# Designing a minibinder for an arabinose-binding domain

How can a helical protein cover exposed hydrophobic side chains while also satisfying the charged groups beside them? That is the problem at this site on the arabinose-binding domain-containing protein of the alpha-L-arabinofuranosidase B type from Streptomyces.

Target: MVEMVNLQSFNRQDMYIQSHNFEGELNPFDPNRKSRFVFQVERGNAFDGTETAPTVRFKSVRLDEGNFYLRHRNFRLYLEAWNPPAPVDGFLDDSLYFLRGGKAGNVDAGWVSLQSFNFRDRWIRHRDYHVYVESLGVNPASAKEDATFKMVPTSWFFLEP

Starting binder: MIKLPVEKMSGEEIMEAIKSILEIGAKSKEEVAKLYSSGLLKEIAMAGVAHLKKTNDEKDKEIVDEFMDLVNDPIMYKKLMKFLDKYGQ

The predicted pose of the binder on its target:
Amino acid sequence: MVEMVNLQSFNRQDMYIQSHNFEGELNPFDPNRKSRFVFQVERGNAFDGTETAPTVRFKSVRLDEGNFYLRHRNFRLYLEAWNPPAPVDGFLDDSLYFLRGGKAGNVDAGWVSLQSFNFRDRWIRHRDYHVYVESLGVNPASAKEDATFKMVPTSWFFLEP
Amino acid sequence: MIKLPVEKMSGEEIMEAIKSILEIGAKSKEEVAKLYSSGLLKEIAMAGVAHLKKTNDEKDKEIVDEFMDLVNDPIMYKKLMKFLDKYGQ
């Protein structure tokens, strides 16, 4: 079974991560642009320096053979295609995130935070409706909440007319 | 619909094809769905993405982004049918 999710913001619960012009943004769900908001979750495990811990990648449902993933580049989140054999820019590590208990909220309610695999002090977070991979010391007043999301199950039926 | 020689088309020709298909889709998603089974939409989308990697043009990004919205409706329907065939027994 393919696990598909929307990525709901903790502190803007009417808003979700989408790709807009191939950049990560935080916006209300748009039913005319559903595929921008739906990600297939690819789960794995990786060594975090102390133990093996759960990881995720977020593959876009857009153009399956395109292999579009959420990845950081210059510490902003982008939707980019993985085109082997030349991922010379660290794509595999840039698209990989540790799935952690939320920096805010209650993990029992499903709130999680997404730590960069290759930049361990940085987290997927929103700021000014853009999505970054930043340390929580950047604009710290709401950083923990900004870095907290829920992976809300969704179905393929929301992509049909 | 005309079969396009996508692998021989310039980036400008690819962008014009995308714009033309977007115009068709604005009037009828059924007509775009007919292109779905030929694989043409997929070829054009991949060529559009390749064009963006070379030019990084903001207008072109927006056009390809809209095209991806249009293309994914029939692709997601096809994925659903494949899923139901596999697990619908």
């Amino acid at each position: 079974m393919v696990e598909m999710v929307n990525l709901q913001s903790f502190n803007r619960q009417d808003m979700y991560i989408q790709s807009h012009n191939f950049e990560g943004e935080l916006n209300p769900f748009d039913p005319n642009r559903k595929s921008r908001f739906v990600f297939q979750v690819e789960r794995g495990n990786a060594f975090d320096g102390t133990e093996t811990a759960p990881t995720v990648r977020f593959k876009s449902v857009r153009l399956d053979e395109g292999n579009f993933y959420l990845r950081h580049r210059n510490f902003r989140l982008y939707l980019e295609a993985w085109n082997p054999p030349a991922p010379v820019d660290g794509f595999l590590d840039d698209s990989l995130y540790f799935l952690r208990g939320g920096k805010a909220g209650n993990v029992d309610a499903g709130w999680v935070s997404l730590q960069s695999f290759n930049f361990r002090d940085r987290w997927i977070r929103h700021r000014d409706y853009h999505v970054y991979v930043e340390s929580l010391g950047v604009n710290p007043a709401s950083a923990k909440e900004d870095a907290t999301f829920k992976m809300v199950p969704t179905s393929w039926f929301f992509l049909e007319p | 619909m005309i079969k396009l020689p996508v692998e021989k088309m310039s980036g400008e020709e690819i962008m014009e094809a995308i714009k033309s298909i977007l115009e068709i889709g604005a009037k009828s998603k059924e007509e775009v769905a007919k292109l779905y089974s030929s694989g043409l939409l997929k070829e054009i989308a991949m060529a559009g993405v390749a064009h963006l990697k070379k030019t990084n043009d903001e207008k072109d990004k927006e056009i390809v982004d809209e095209f991806m919205d249009l293309v994914n409706d029939p692709i997601m329907y096809k994925k659903l049918m494949k899923f139901l065939d596999k697990y619908g027994q």

The binder's helices 3 and 4 face the site. All structures and binding effects here are predictions from modelled interfaces, not measurements. Each candidate is compared with the working design, the best so far.

## A17V

Problem: Would A17V outcompete the working design?

Solution: Plausibly not; they look evenly matched in the prediction. Neither side chain at this helix 1 position steadily touches the target. The change is dropped.

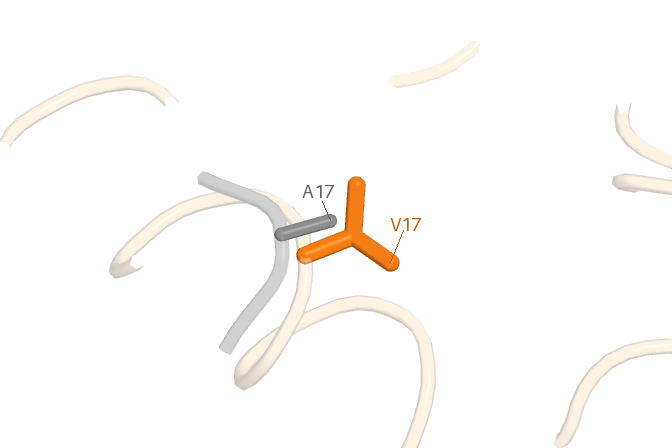
A17V, with no target residue near enough to draw; close-ups show old side chains gray, new ones orange and target residues blue. In every panel, a dashed line is a polar contact in that particular model; some don't hold up in repeat predictions, and the text doesn't count them.

## K61Q+I75L+M76A

Problem: Does K61Q+I75L+M76A make the binder less sticky?

Solution: Yes, it is predicted to be less sticky, and is dropped. In helix 4, K61 grazes target N21, F22 and E23, while Q61 grazes only N21 and F22. Positions 75 and 76 make no steady contact either way, so the cause is unclear.

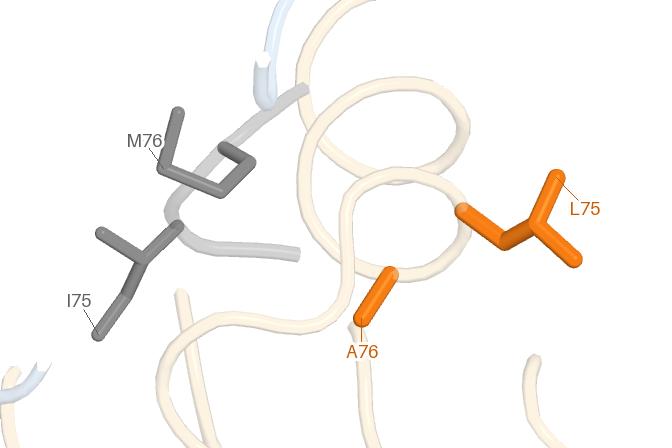
I75L+M76A, with the old binder overlaid on the new pose and no target residue nearby.

## E66D+D69Y+N72H

Problem: Is E66D+D69Y+N72H worth synthesizing for tighter binding?

Solution: No, predicted binding is far worse, and no reliable pose emerges. In the working design's helix 4, E66 skims target R33 and R36, D69 forms salt bridges with target R33, R36 and R62, and N72 rests against target S35 and R62. Removing an acid from this arginine cluster is a likely cost, though not isolated.

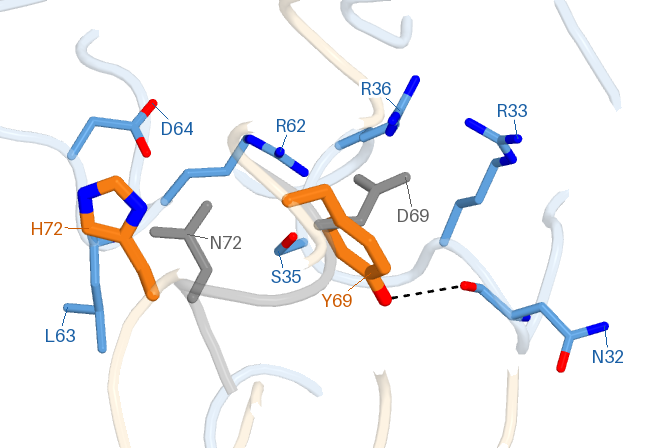
D69Y+N72H beside target R33, S35, R36 and R62.

## K42F+D65W

Problem: Would swapping in K42F+D65W improve our hit?

Solution: No, it is a large predicted setback, with no convincing placement. The original K42, in helix 3, pairs with target E65. Binder D65, in helix 4, bridges to target R36 and R62 and hydrogen-bonds to the target's N21 backbone. Aromatic rings cannot replace those salt bridges, and either loss could matter.

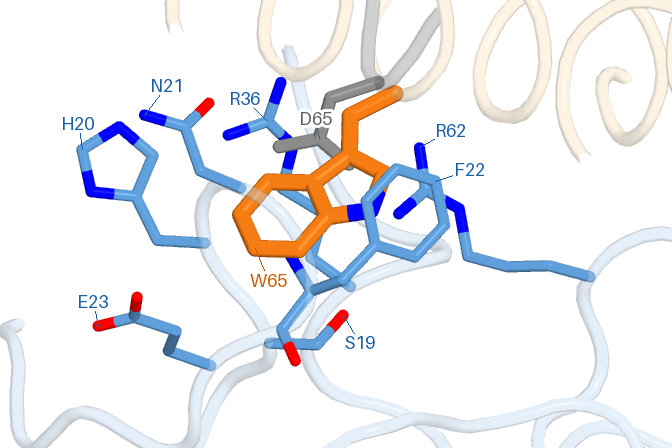
D65W overlaid on the earlier pose, near target N21, R36 and R62.

## D65E+F83Y

Problem: Does D65E+F83Y raise, lower or preserve binding?

Solution: It lowers predicted binding sharply and leaves the pose uncertain. F83, late in helix 4, has no steady contact to lose, which casts suspicion on D65E. Glutamate keeps the charge, but its extra methylene may push the carboxylate out of register with target N21, R36 and R62.

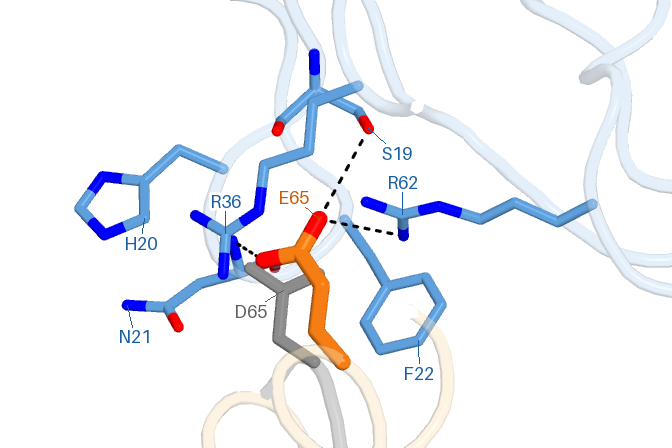
D65E beside target N21, R36 and R62.

## V64I+N72D

Problem: Would V64I+N72D outcompete the working design?

Solution: Yes, the prediction says it plausibly would. Binder I64 lies against target F22, as valine did. D72 keeps asparagine's shape and packing but adds a salt bridge to target R62 and hydrogen bonds to target S35 and the L63 backbone, which may explain the gain. Binder V71 also reaches target L63. Both changes enter the working design.

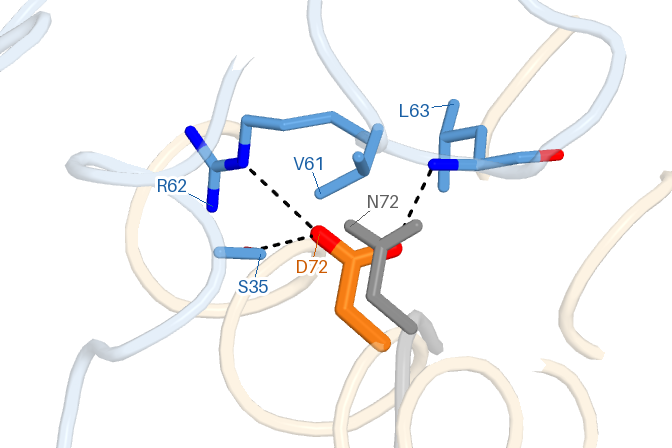
N72D among target S35, V61, R62 and L63.

## A45S

Problem: Does A45S make the binder less sticky?

Solution: Yes, modelled binding weakens, so alanine stays. Both residues sit against target L63 from helix 3, but with serine, binder M46 loses its contact with that leucine. A hydroxyl probably suits this nonpolar spot poorly.

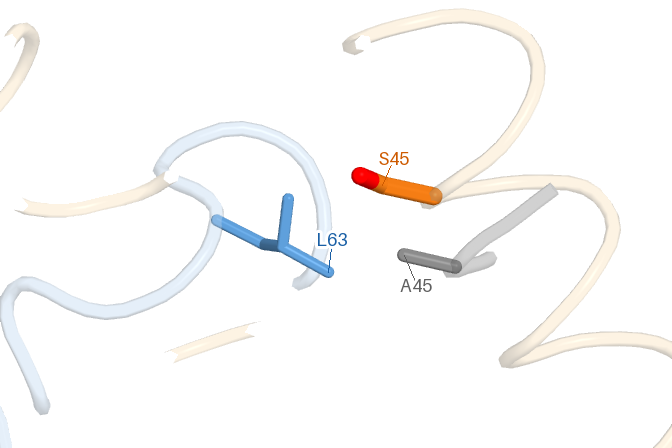
A45S beside target L63.

## E62K+D72E

Problem: Is E62K+D72E worth synthesizing?

Solution: No, it is expected to bind far worse. Binder position 62 only brushes target N21 with either charge. E72 retains the hydrogen bond to the target's L63 backbone but loses the S35 bond and R62 salt bridge, and binder V71 leaves target L63. The longer acid seems a poor fit, although the charge reversal may contribute.

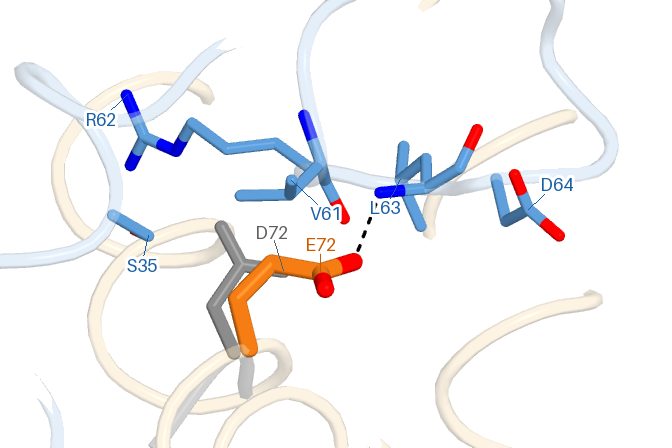
D72E near target S35, R62 and L63.

## S37E+E43K+D60E

Problem: Would swapping in S37E+E43K+D60E improve our hit?

Solution: Yes, it is a predicted improvement, and all three join the working design. They lie in a loop, helix 3 and helix 4, respectively. None steadily touches the target before or after, so contacts do not explain the gain.

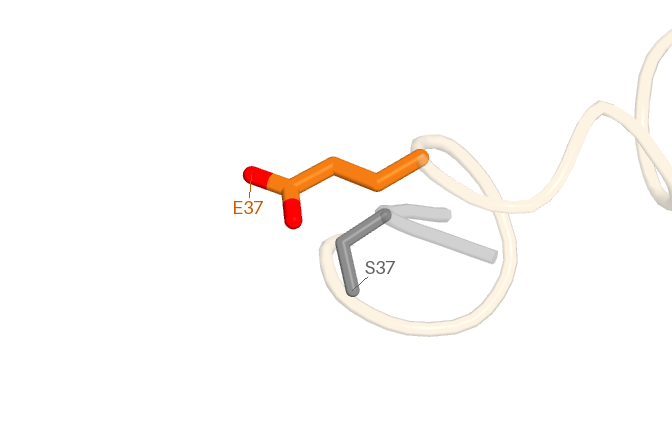
S37E, with no target residue close enough to show.

## E62Q+D72M+Y87F

Problem: Does E62Q+D72M+Y87F raise, lower or preserve binding?

Solution: It greatly lowers computed binding. Binder Q62 gains a backbone hydrogen bond with target N21, and position 87 has no steady contact either way. M72 leans on target R62 and L63 but forfeits aspartate's salt bridge and hydrogen bonds, suggesting that packing cannot substitute for them.

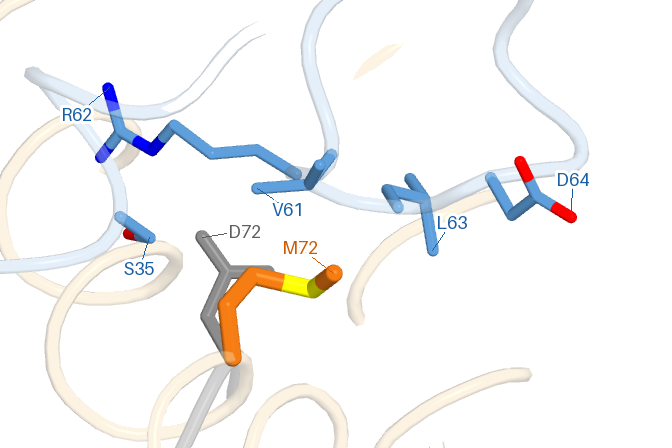
D72M near target S35, R62 and L63.

## V71L+K79Y

Problem: Would V71L+K79Y outcompete the working design?

Solution: No, it is predicted to lose by a wide margin. In helix 4, V71 touches target L63, while K79 touches target M4 and pairs with target D64. Neither replacement holds a steady contact. The pose shifts and binder M68 loses target F22 and F68; added bulk or the lost charge could be responsible.

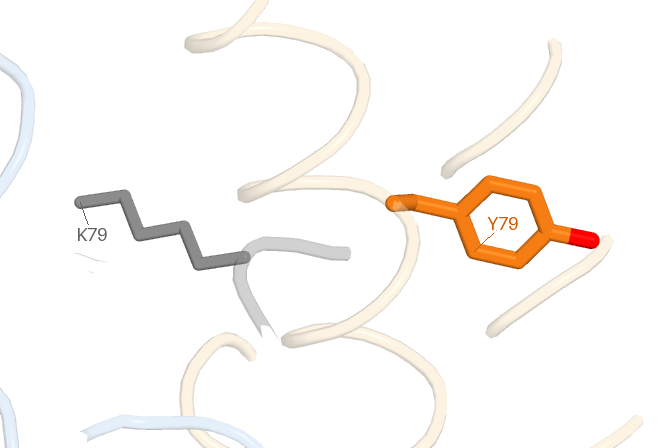
K79Y, with the old binder overlaid on the new pose and no target residue in range.

## K42G+M68Q+V71A

Problem: Does K42G+M68Q+V71A make the binder less sticky?

Solution: Yes, far less sticky by prediction, with no dependable pose. In the working design, M68 spans target F22, R62, L63 and F68, V71 touches target L63, and K42 hydrogen-bonds to that leucine's backbone. Polar glutamine and small alanine probably cover this hydrophobic patch poorly, while glycine may loosen helix 3.

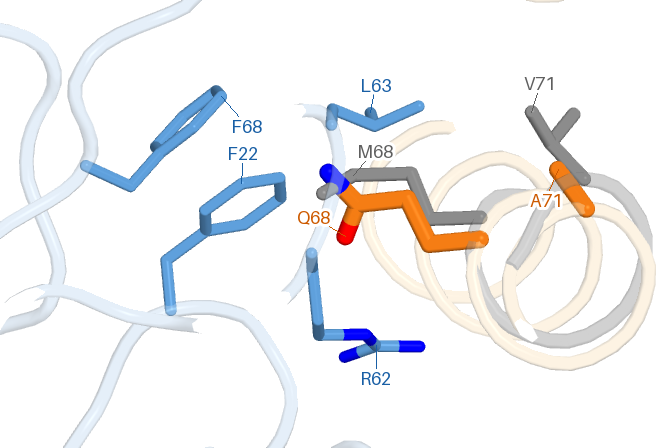
M68Q+V71A facing target F22, R62, L63 and F68.

## K61I+D69W+F83Y+K86R

Problem: Is K61I+D69W+F83Y+K86R worth synthesizing?

Solution: No, modelled binding is far worse and the placement unreliable. Before these helix 4 changes, binder K61, F83 and K86 meet target N21, W156 and, faintly, M1, respectively. As with D69Y, an aromatic ring displaces the acid serving the arginine cluster, a plausible but unisolated cause.

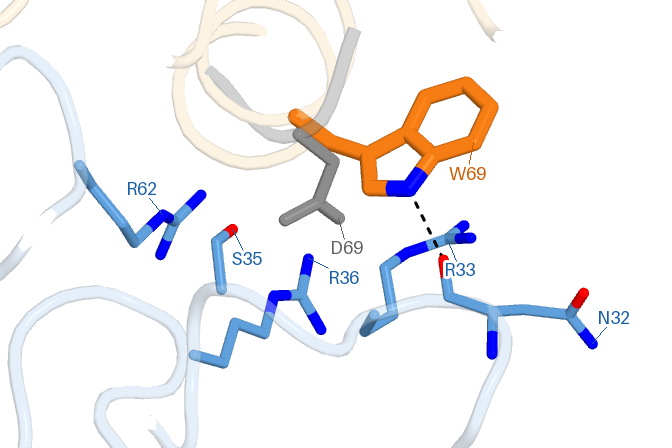
D69W beside target R33, R36 and R62.

## V49L

Problem: Would swapping in V49L improve our hit?

Solution: No, it is a predicted setback. From helix 3, leucine reaches target F22 as well as valine's partner, target F68. However, binder L52 loses target F22, and binder M46 and I75 lose target L63. The larger side chain may prop its neighbours away, so valine stays.

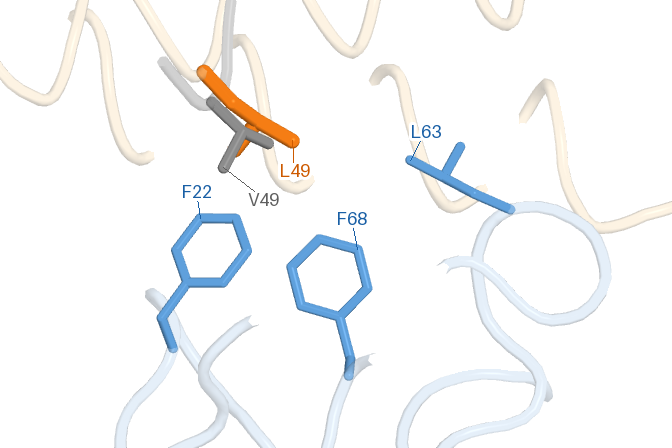
V49L facing target F22, L63 and F68.

## Y87F

Problem: Does Y87F raise, lower or preserve binding?

Solution: It roughly preserves predicted binding and is not kept. Neither ring, near the binder's end, steadily touches the target, although the pose shifts and binder I75 and M76 lose contacts. The earlier loss with E62Q+D72M+Y87F therefore probably comes from the other two changes.

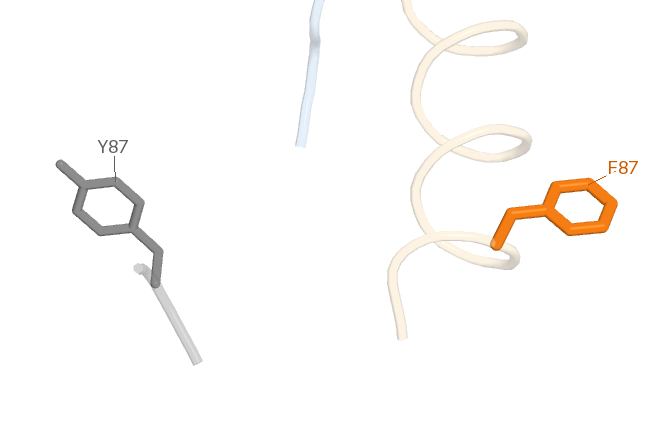
Y87F, with the old binder overlaid on the new pose and no target residue nearby.

## P74V

Problem: Would P74V outcompete the working design?

Solution: Yes, it is expected to, and valine is kept. Neither residue makes steady target contact. Binder M76 trades target V61 and L159 for F157, and binder L80 leaves target W156. Proline lacks a backbone NH, so replacing it may let helix 4 settle differently.

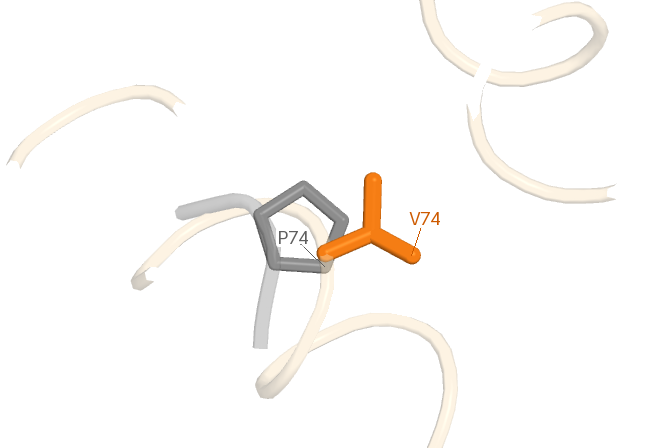
P74V, with no target residue near enough to draw.

## I21L+L35Q+S38T+L52V

Problem: Does I21L+L35Q+S38T+L52V make the binder less sticky?

Solution: No, it is predicted to become stickier, and all four are kept. Positions 21, 35 and 38, in helices 1, 2 and 3, make no steady target contact. V52 only grazes target F22, where leucine packed, but binder V49 now reaches that ring and K42 pairs with target D64. Trimming position 52 may let helix 3 reseat, though no change is isolated.

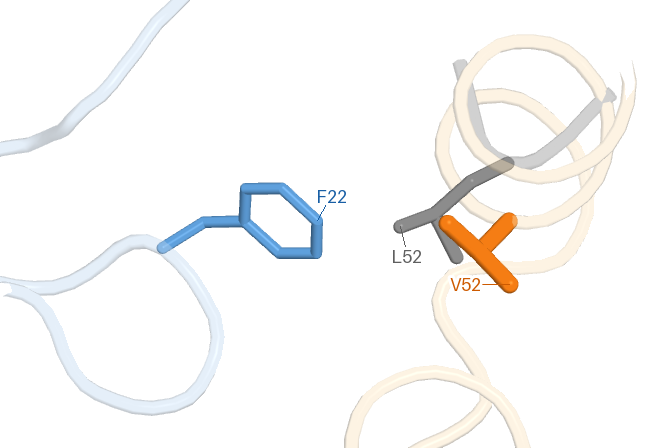
L52V beside target F22.

## The resulting design

The best design combines V64I+N72D, S37E+E43K+D60E, P74V and I21L+L35Q+S38T+L52V. It is predicted to bind far better than the start, with a confidently modelled interface.

Final binder: MIKLPVEKMSGEEIMEAIKSLLEIGAKSKEEVAKQYETGLLKKIAMAGVAHVKKTNDEKEKEIIDEFMDLVDDVIMYKKLMKFLDKYGQ

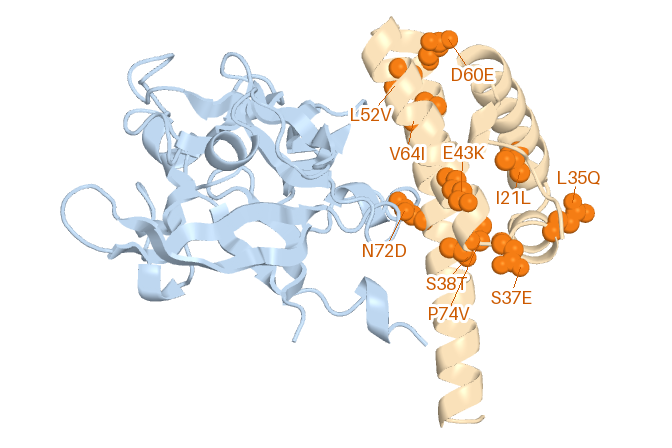
The final complex, with the target pale blue, the binder pale orange and changed side chains as orange spheres.

## What this target wants

The predictions favor aspartates at binder positions 65, 69 and 72, facing target R33, R36 and R62. Every candidate replacing one of them fares far worse, even with glutamate, although each carries other changes too.

For the target's hydrophobic F22, L63 and F68, they favor closely fitted nonpolar side chains: binder A45, M46, V49, I64, M68, V71 and I75. At the edge, binder K42 and K79 complement target D64, and binder M76 meets target F157. Away from the contacts, valine is preferred to proline at binder position 74.

On the binder, the predictions argue against lengthening or removing the three acids, adding a hydroxyl at 45 or enlarging 49, and more tentatively against a polar residue at 68 or resizing 71.